# Designing a minibinder against an AMP-binding protein

The target is an AMP-binding protein from Actinomycetes.

Target sequence: MTRANRASGARARQRGKSLPQLLSVAVESNPGGLALSWDDGVSAPVHWTYAELDERSNRLARLLIARGVGPEDVVAVGIPRSPESVLAMWAVTKTGAAFLPVDPNYPPARVRHMLGDSGAVLGVAVGAAVDRLPGALDWLCLDDDAVRRATDDQPGDPVTFADRVRPLRLQHPAYVVYTSGSTGLPKGVVVT

Starting binder: MRTFRFEFIDPDGKPIVVEVKVERTENGYEAEVKPDKGTKIDSPVDLFLLSVAAALAQAEASD

Structure prediction before any mutation:
């Protein structure tokens, strides 16, 4: 496993903020701002504000926490590039766990190896992809009605240290983020 | 208006270079996220990194 030990992560650590804390700052600054805009020309377009992205990912993170997920765990994310993949990755990050991206189109033997080698304890998927994923791991399908209801029943408030199964430390979050510019600031993600 | 530039390395070792422009408005901040020319957003992690860039620049602007 290779990880960039780079810049944005280092910058965030110098500021003393984890990725969940950074999202919280953005939400406080611009809750109605567009955080994710997705239009693939096939599905209904998705437009989530920072408040909506935060709330949805907090609810999903709490569902994962209720299943025992926390720091030092690995959660597989078997979701193709989509709003759901972004949501799942934020949710896993908020639990303090690391996510392992898994391409459902990889050969099944390769996926089984990745899951075994990483020690993944749980997976997050969508129904379109779940049949291609190994059955030995428990996969939460985000578009399954029972999972959606269980998620909606979770509080949408920010995830706190008291919610997590183990303390989250700054050295736990793996930052793959790098900053090289001397100018600038954020808003929503636009994908075509 | 402030402009931020972020460089990430995705899990495949691919550089993800993003420019974020932020403008203060009456309702807060508006920002536009633009991957640099030649930067491909191919994977779920690449898309997540754009979301991280947006949050980082928003946090800087509110500072």
């Amino acid at each position: 496993m290779t990880r960039a030990n780079r810049a944005s992560g280092a910058r965030a650590r110098q500021r003393g903020k984890s990725l969940p804390q950074l999202l919280s700052v953005a939400v406080e600054s611009n809750p109605g701002g567009l955080a994710l805009s997705w239009d693939d020309g096939v599905s209904a377009p998705v437009h989530w504000t920072y408040a909506e992205l935060d709330e949805r990912s907090n609810r999903l993170a709490r569902l994962l926490i209720a299943r025992g997920v926390g720091p030092e765990d690995v959660v597989a994310v078997g979701i193709p590039r989509s709003p759901e993949s972004v949501l799942a990755m934020w949710a896993v990050t908020k639990t303090g766990a690391a996510f392992l991206p898994v391409d459902p189109n990889y050969p099944p033997a390769r996926v089984r190896h990745m899951l075994g080698d990483s020690g993944a304890v749980l997976g997050v998927a969508v129904g379109a992809a779940v049949d291609r994923l190994p059955g030995a791991l428990d996969w939460l399908c985000l578009d399954d009605d029972a999972v959606r209801r269980a998620t909606d029943d979770q509080p949408g408030d920010p995830v706190t240290f008291a919610d997590r199964v183990r303390p989250l430390r700054l050295q736990h979050p793996a930052y793959v983020v790098y900053t090289s510019g001397s100018t600038g600031l954020p808003k929503g993600v636009v994908v075509t | 208006m402030r402009t931020f530039r972020f460089e990430f390395i995705d899990p495949d070792g691919k550089p993800i270079v993003v420019e974020v422009k932020v403008e203060r408005t009456e309702n807060g901040y508006e920002a536009e996220v633009k991957p640099d020319k030649g930067t491909k957003i191919d994977s779920p992690v690449d898309l997540f990194l754009l979301s991280v860039a947006a949050a980082l620049a928003q946090a800087e602007a509110s500072d």

Every structure here is computed, and every gain, loss or tie is an estimate rather than a measurement.

## Glu7Phe and Val20Ile

What do two more hydrophobic strand residues do? Neither Glu7 nor Val20 of the binder has a steady target contact. Computed binding is about the same, so the starting design remains the baseline. The pose differs, but neither replacement engages the target.

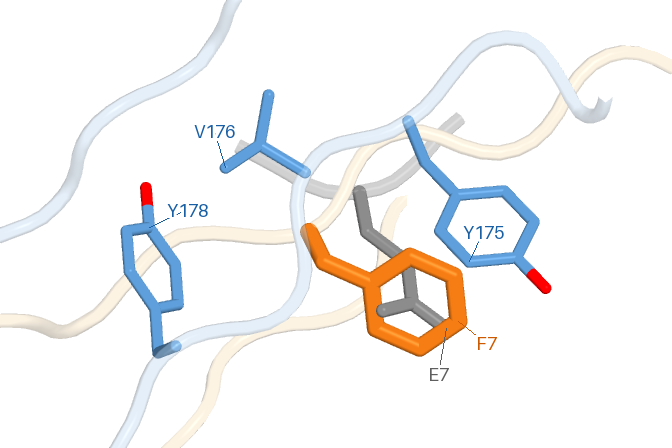
Glu7Phe near target Tyr175, Val176 and Tyr178, with the old binder overlaid on the new pose (old side chain gray, new orange, target blue). Dashes in these pictures mark polar contacts in a single prediction; the text goes by what most predictions agree on, which may be fewer bonds.

## Glu32His

Does it matter if binder Glu32, which makes no lasting contact, becomes histidine? Predicted binding holds level, and the baseline stays. His32 also sits free, although a shifted pose lets binder Gln58 hydrogen-bond to target Tyr50.

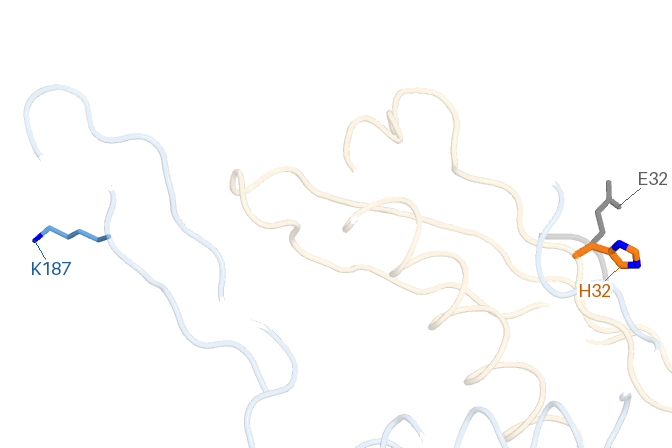
Glu32His with target Lys187.

## Gln58Pro and Glu60Asp

How does the binder's helix respond to proline and aspartate? Gln58 rests against target Ala26 and Asn30, while Glu60 has no regular partner. This design is a poorer predicted binder and is dropped. Its placement is too uncertain to read contacts from. Proline may disrupt the helix, but the two mutations cannot be separated.

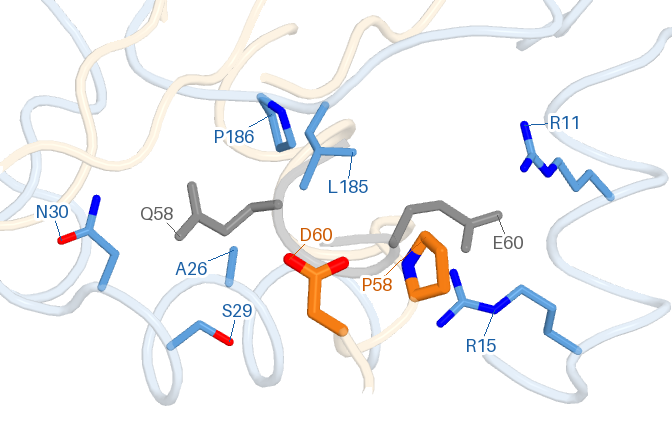
Gln58Pro and Glu60Asp overlaid on the earlier pose, near target Arg15, Ala26, Ser29 and Asn30.

## Ser51Asn

Can asparagine stand in for binder Ser51, which touches and hydrogen-bonds to target Trp90? Computed binding hardly moves, and serine is retained. Asn51 keeps that bond, adds one to the target's Ala35 backbone and meets Val86. Either small polar residue seems to serve.

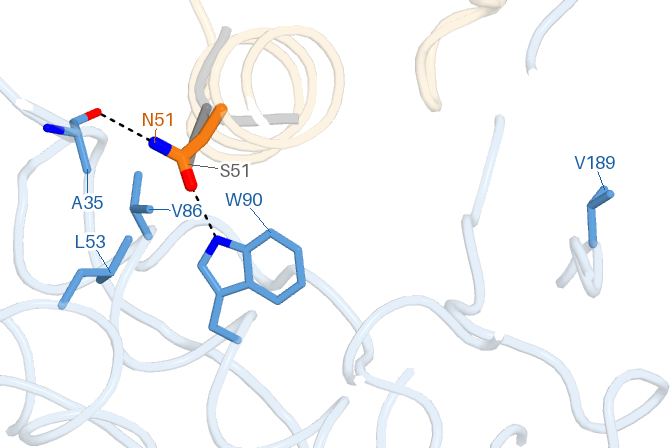
Ser51Asn with target Ala35, Val86 and Trp90.

## Ala55Val and Gln58Val

What happens with two valines in the binder's helix? Ala55 only grazes target Leu22, Leu23, Ala26 and Tyr50, while Gln58 lies against Ala26 and Asn30. The result is a far better predicted binder and becomes the baseline. Val55 packs against target Leu22, Leu23 and Trp90, and Val58 against Ala26. Valine plausibly fills a hydrophobic hollow that alanine leaves open, though neither mutation is tested alone.

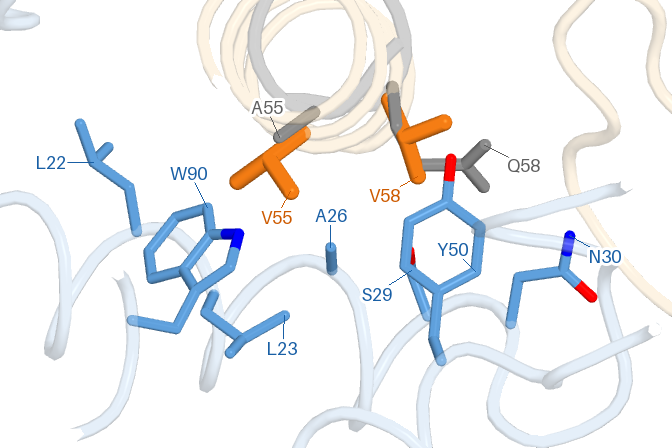
Ala55Val and Gln58Val with target Leu22, Leu23, Ala26, Asn30 and Trp90.

## Phe48Leu

Is leucine interchangeable with binder Phe48, which sits against target Met89, Trp90 and Phe99? Computed binding goes down sharply, so phenylalanine stays. Leu48 reaches the same residues, but the pose shifts: binder Val45 loses target Met89, and binder Val52 loses Trp90. The broad aromatic ring probably helps seat the surrounding helix.

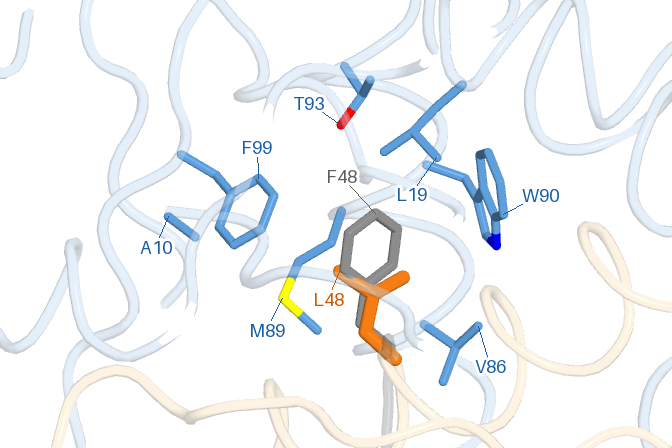
Phe48Leu with target Met89, Trp90 and Phe99.

## Phe6Pro

What does proline do in the binder's first strand, where Phe6 has no stable target contact? The prediction is essentially unchanged, as is the baseline. Pro6 finds no partner either, and binder Val52 slips off target Leu19 without evident cost.

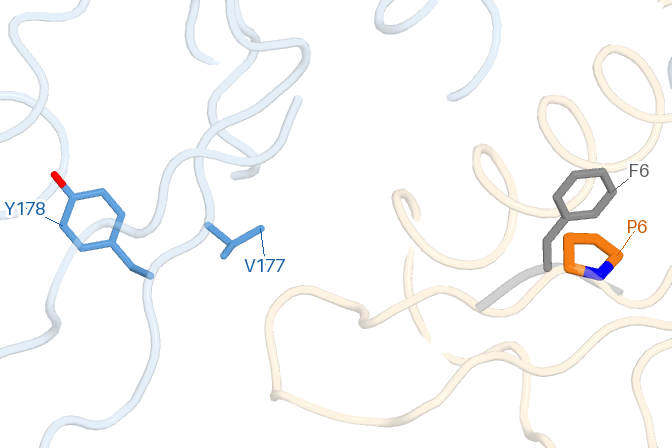
Phe6Pro with target Val177 and Tyr178.

## Ala59Met

How does methionine compare with binder Ala59, which nestles against target Val25? It makes a much poorer predicted binder and is discarded. No reliable pose emerges, so crowding by the longer side chain is only a possible explanation.

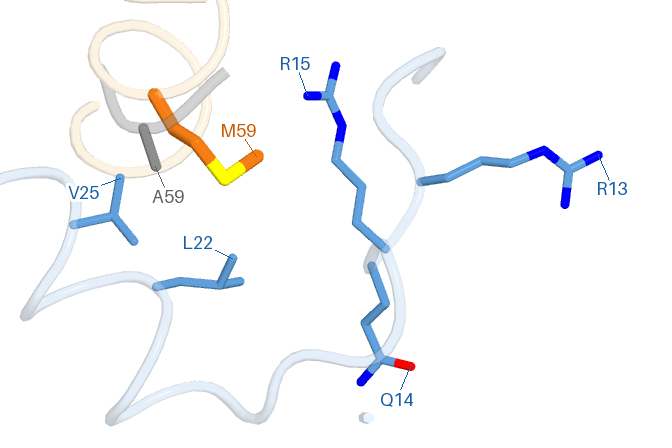
Ala59Met with target Gln14, Arg15, Leu22 and Val25.

## Ile41Tyr and Leu56Asn

What follows when two aliphatic binder residues gain polar groups? Ile41 hydrogen-bonds through its backbone to target Arg81, and Leu56 touches target Ala12. Computed binding goes down, and the baseline stands. Tyr41 preserves the backbone bond, while Asn56 merely brushes target Leu22. Lost hydrophobic packing at 56 may be responsible, but tyrosine could contribute.

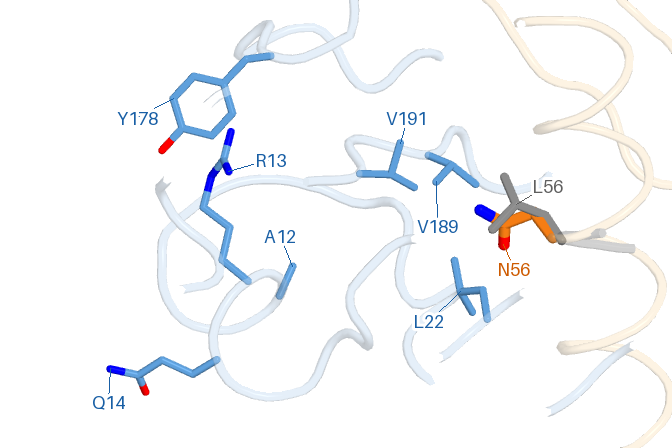
Leu56Asn with target Ala12, Leu22 and Val191.

## Phe8Val and Pro44Val

How do valines fare at binder positions 8 and 44? Phe8 has no persistent target contact, and Pro44 leans on target Pro80 and Arg81. Computed binding falls steeply, and neither mutation is kept. Val8 remains free. Val44 adds target Ser85, Met89 and Pro101 to proline's partners, while binder Val45 loses Met89. These contacts do not readily explain the drop; removing Phe8 might weaken the binder's own fold.

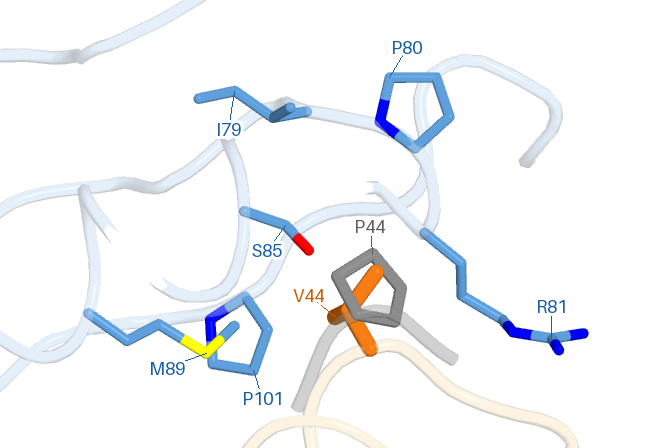
Pro44Val with target Pro80, Arg81, Ser85, Met89 and Pro101.

## Ala31Glu

What does an acidic side chain do in place of binder Ala31, which scarcely reaches target Tyr50? This design is a better predicted binder and takes over as the baseline. Glu31 lies against Tyr50 and hydrogen-bonds to it, and binder Tyr29 now packs against target Asn30. Glutamate likely has both the reach and the acceptor oxygens to suit the tyrosine hydroxyl.

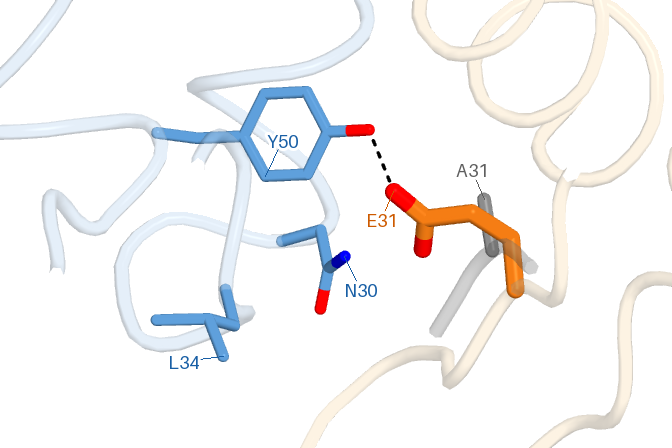
Ala31Glu with target Asn30, Leu34 and Tyr50.

## Glu31Arg

What if the charge is reversed at binder Glu31, the hydrogen-bond partner of target Tyr50? Computed binding goes down a long way, so glutamate stays. Arg31 still touches Tyr50 but no longer bonds to it, suggesting that length alone is insufficient. A new salt bridge between binder Asp63 and target Arg15 does not compensate.

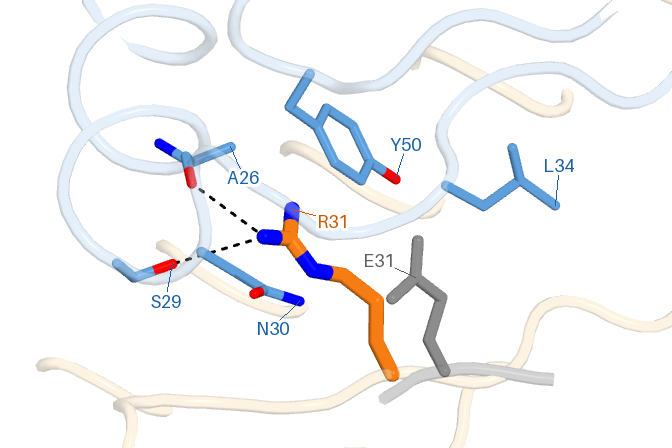
Glu31Arg with target Asn30, Leu34 and Tyr50.

## Ala54Leu and Val55Phe

What does more bulk do in the middle of the binder's helix? Ala54 skims target Tyr50, and Val55 packs against Leu22, Leu23 and Trp90. The pair gives a far poorer predicted binder and is set aside. Leu54 meets target Ala35 and Tyr50. Phe55 keeps Leu23 and Trp90 and gains Ala26, Tyr50 and Leu53, but leaves Leu22. One or both side chains may overfill the site, displacing the helix.

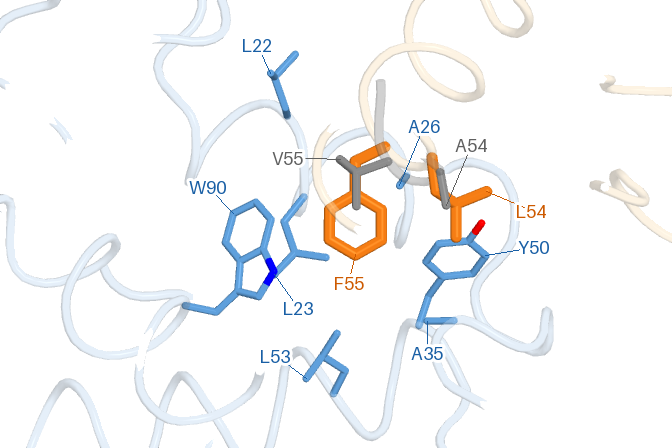
Ala54Leu and Val55Phe with target Leu22, Leu23, Ala35, Tyr50, Leu53 and Trp90.

## Pro11Val and Tyr29Thr

How do two beta-branched residues behave outside the binder's helix? Pro11 lightly touches target Pro101, while Tyr29 rests on target Asn30 and hydrogen-bonds to it through the backbone. Computed binding goes down, leaving the baseline in place. Val11 packs against Pro101, and Thr29 maintains both interactions with Asn30, so the contacts offer no clear cause.

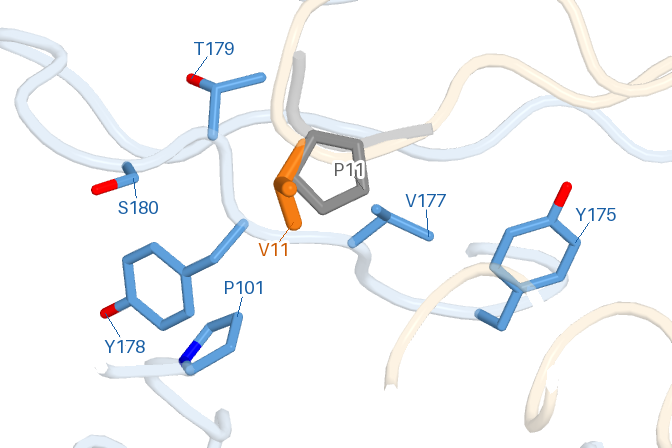
Pro11Val with target Pro101, Tyr175 and Tyr178.

## Phe6Leu and Ala54Gly

Does trimming two binder side chains make a difference? Phe6 now just brushes target Thr192, as Ala54 does Tyr50. Predicted binding is comparable, and the baseline is kept. Leu6 has no steady contact, while the Gly54 backbone hydrogen-bonds to Tyr50. Neither original side chain appears essential.

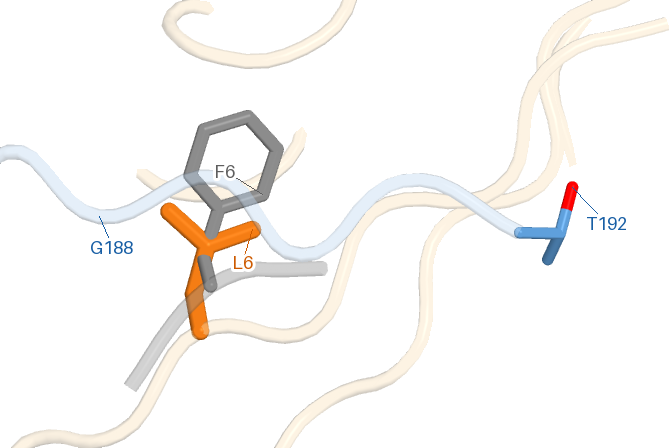
Phe6Leu with target Gly188 and Thr192.

## Ile9Asp and Glu31Lys

What comes of placing aspartate at binder position 9 and lysine at 31? Ile9 has no consistent target partner, whereas Glu31 touches and hydrogen-bonds to target Tyr50. The design is a poorer predicted binder and goes no further. Asp9 grazes target Tyr175. Lys31 stays against Tyr50 but bonds to the target's Leu34 backbone instead, and binder Val45 loses Met89. As with arginine, the missing Tyr50 bond may matter, although Asp9 could share the blame.

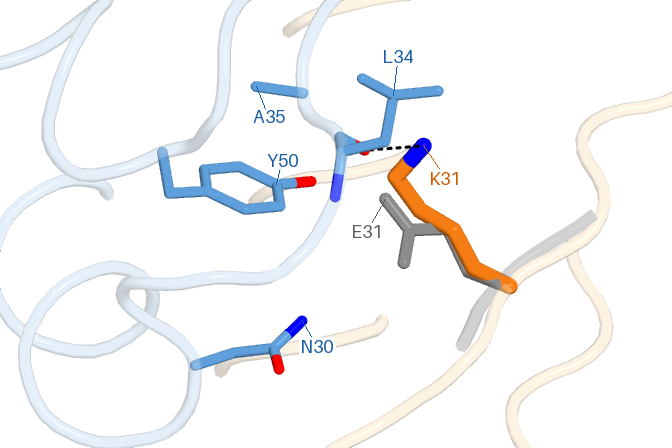
Glu31Lys with target Asn30, Leu34, Ala35 and Tyr50.

## Pro44Glu

Can glutamate replace binder Pro44, beside target Pro80 and Arg81? Computed binding shows no real change, so proline remains. Glu44 touches Arg81 and Met89. Binder Ala54 gains a backbone hydrogen bond to target Tyr50, while binder Glu31 stops packing against that residue. Proline itself seems dispensable here.

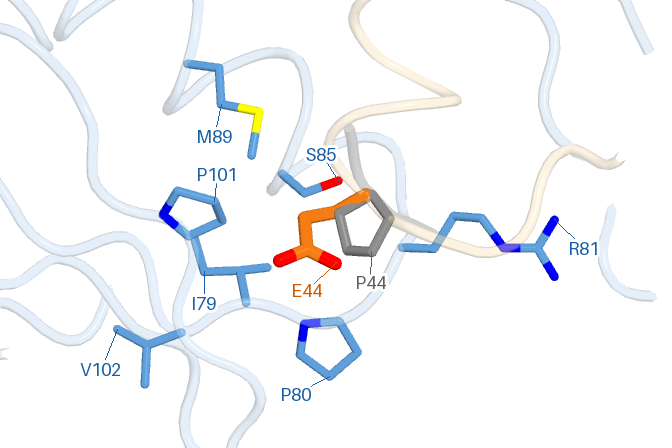
Pro44Glu with target Pro80, Arg81 and Met89.

## What this target wants from a binder

The best design carries Ala31Glu, Ala55Val and Gln58Val. It is a far better predicted binder than the starting design, with a confidently modelled interface.

Final binder: MRTFRFEFIDPDGKPIVVEVKVERTENGYEEEVKPDKGTKIDSPVDLFLLSVAAVLAVAEASD

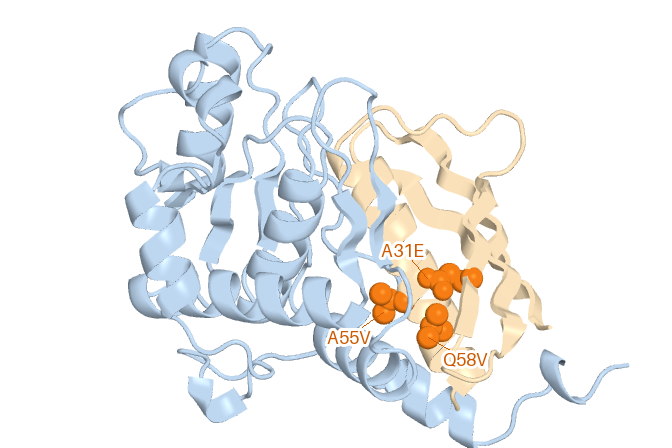
The final complex, with the target pale blue, the binder pale orange and the side chains changed from the start as orange spheres.

The predictions favor a helix with a closely fitted hydrophobic face. Binder Phe48 supplies an aromatic ring against target Met89, Trp90 and Phe99. Beside it, binder Val45 meets target Met89 and Pro101, and binder Leu47 meets Trp38, Arg81, Ser82 and Val86, though neither is varied here.

Farther along, the predictions favor modest nonpolar side chains: binder Val52 and Val55 against target Trp90, with Val55 also reaching Leu22 and Leu23; binder Leu56 against Leu22 and Val191; binder Val58 against Ala26 and Asn30; and binder Ala59 against Val25.

The favored polar contacts are binder Glu31 with target Tyr50, and serine or asparagine at binder position 51 with target Trp90. The binder's backbone at 29 also bonds to target Asn30.

The clearest substitutions to avoid are leucine at binder position 48, methionine at 59 and arginine at 31. Paired mutations cast less certain doubt on lysine at 31, extra bulk at 54 and 55, asparagine at 56 and proline at 58. Touching more of the target does not by itself raise predicted binding.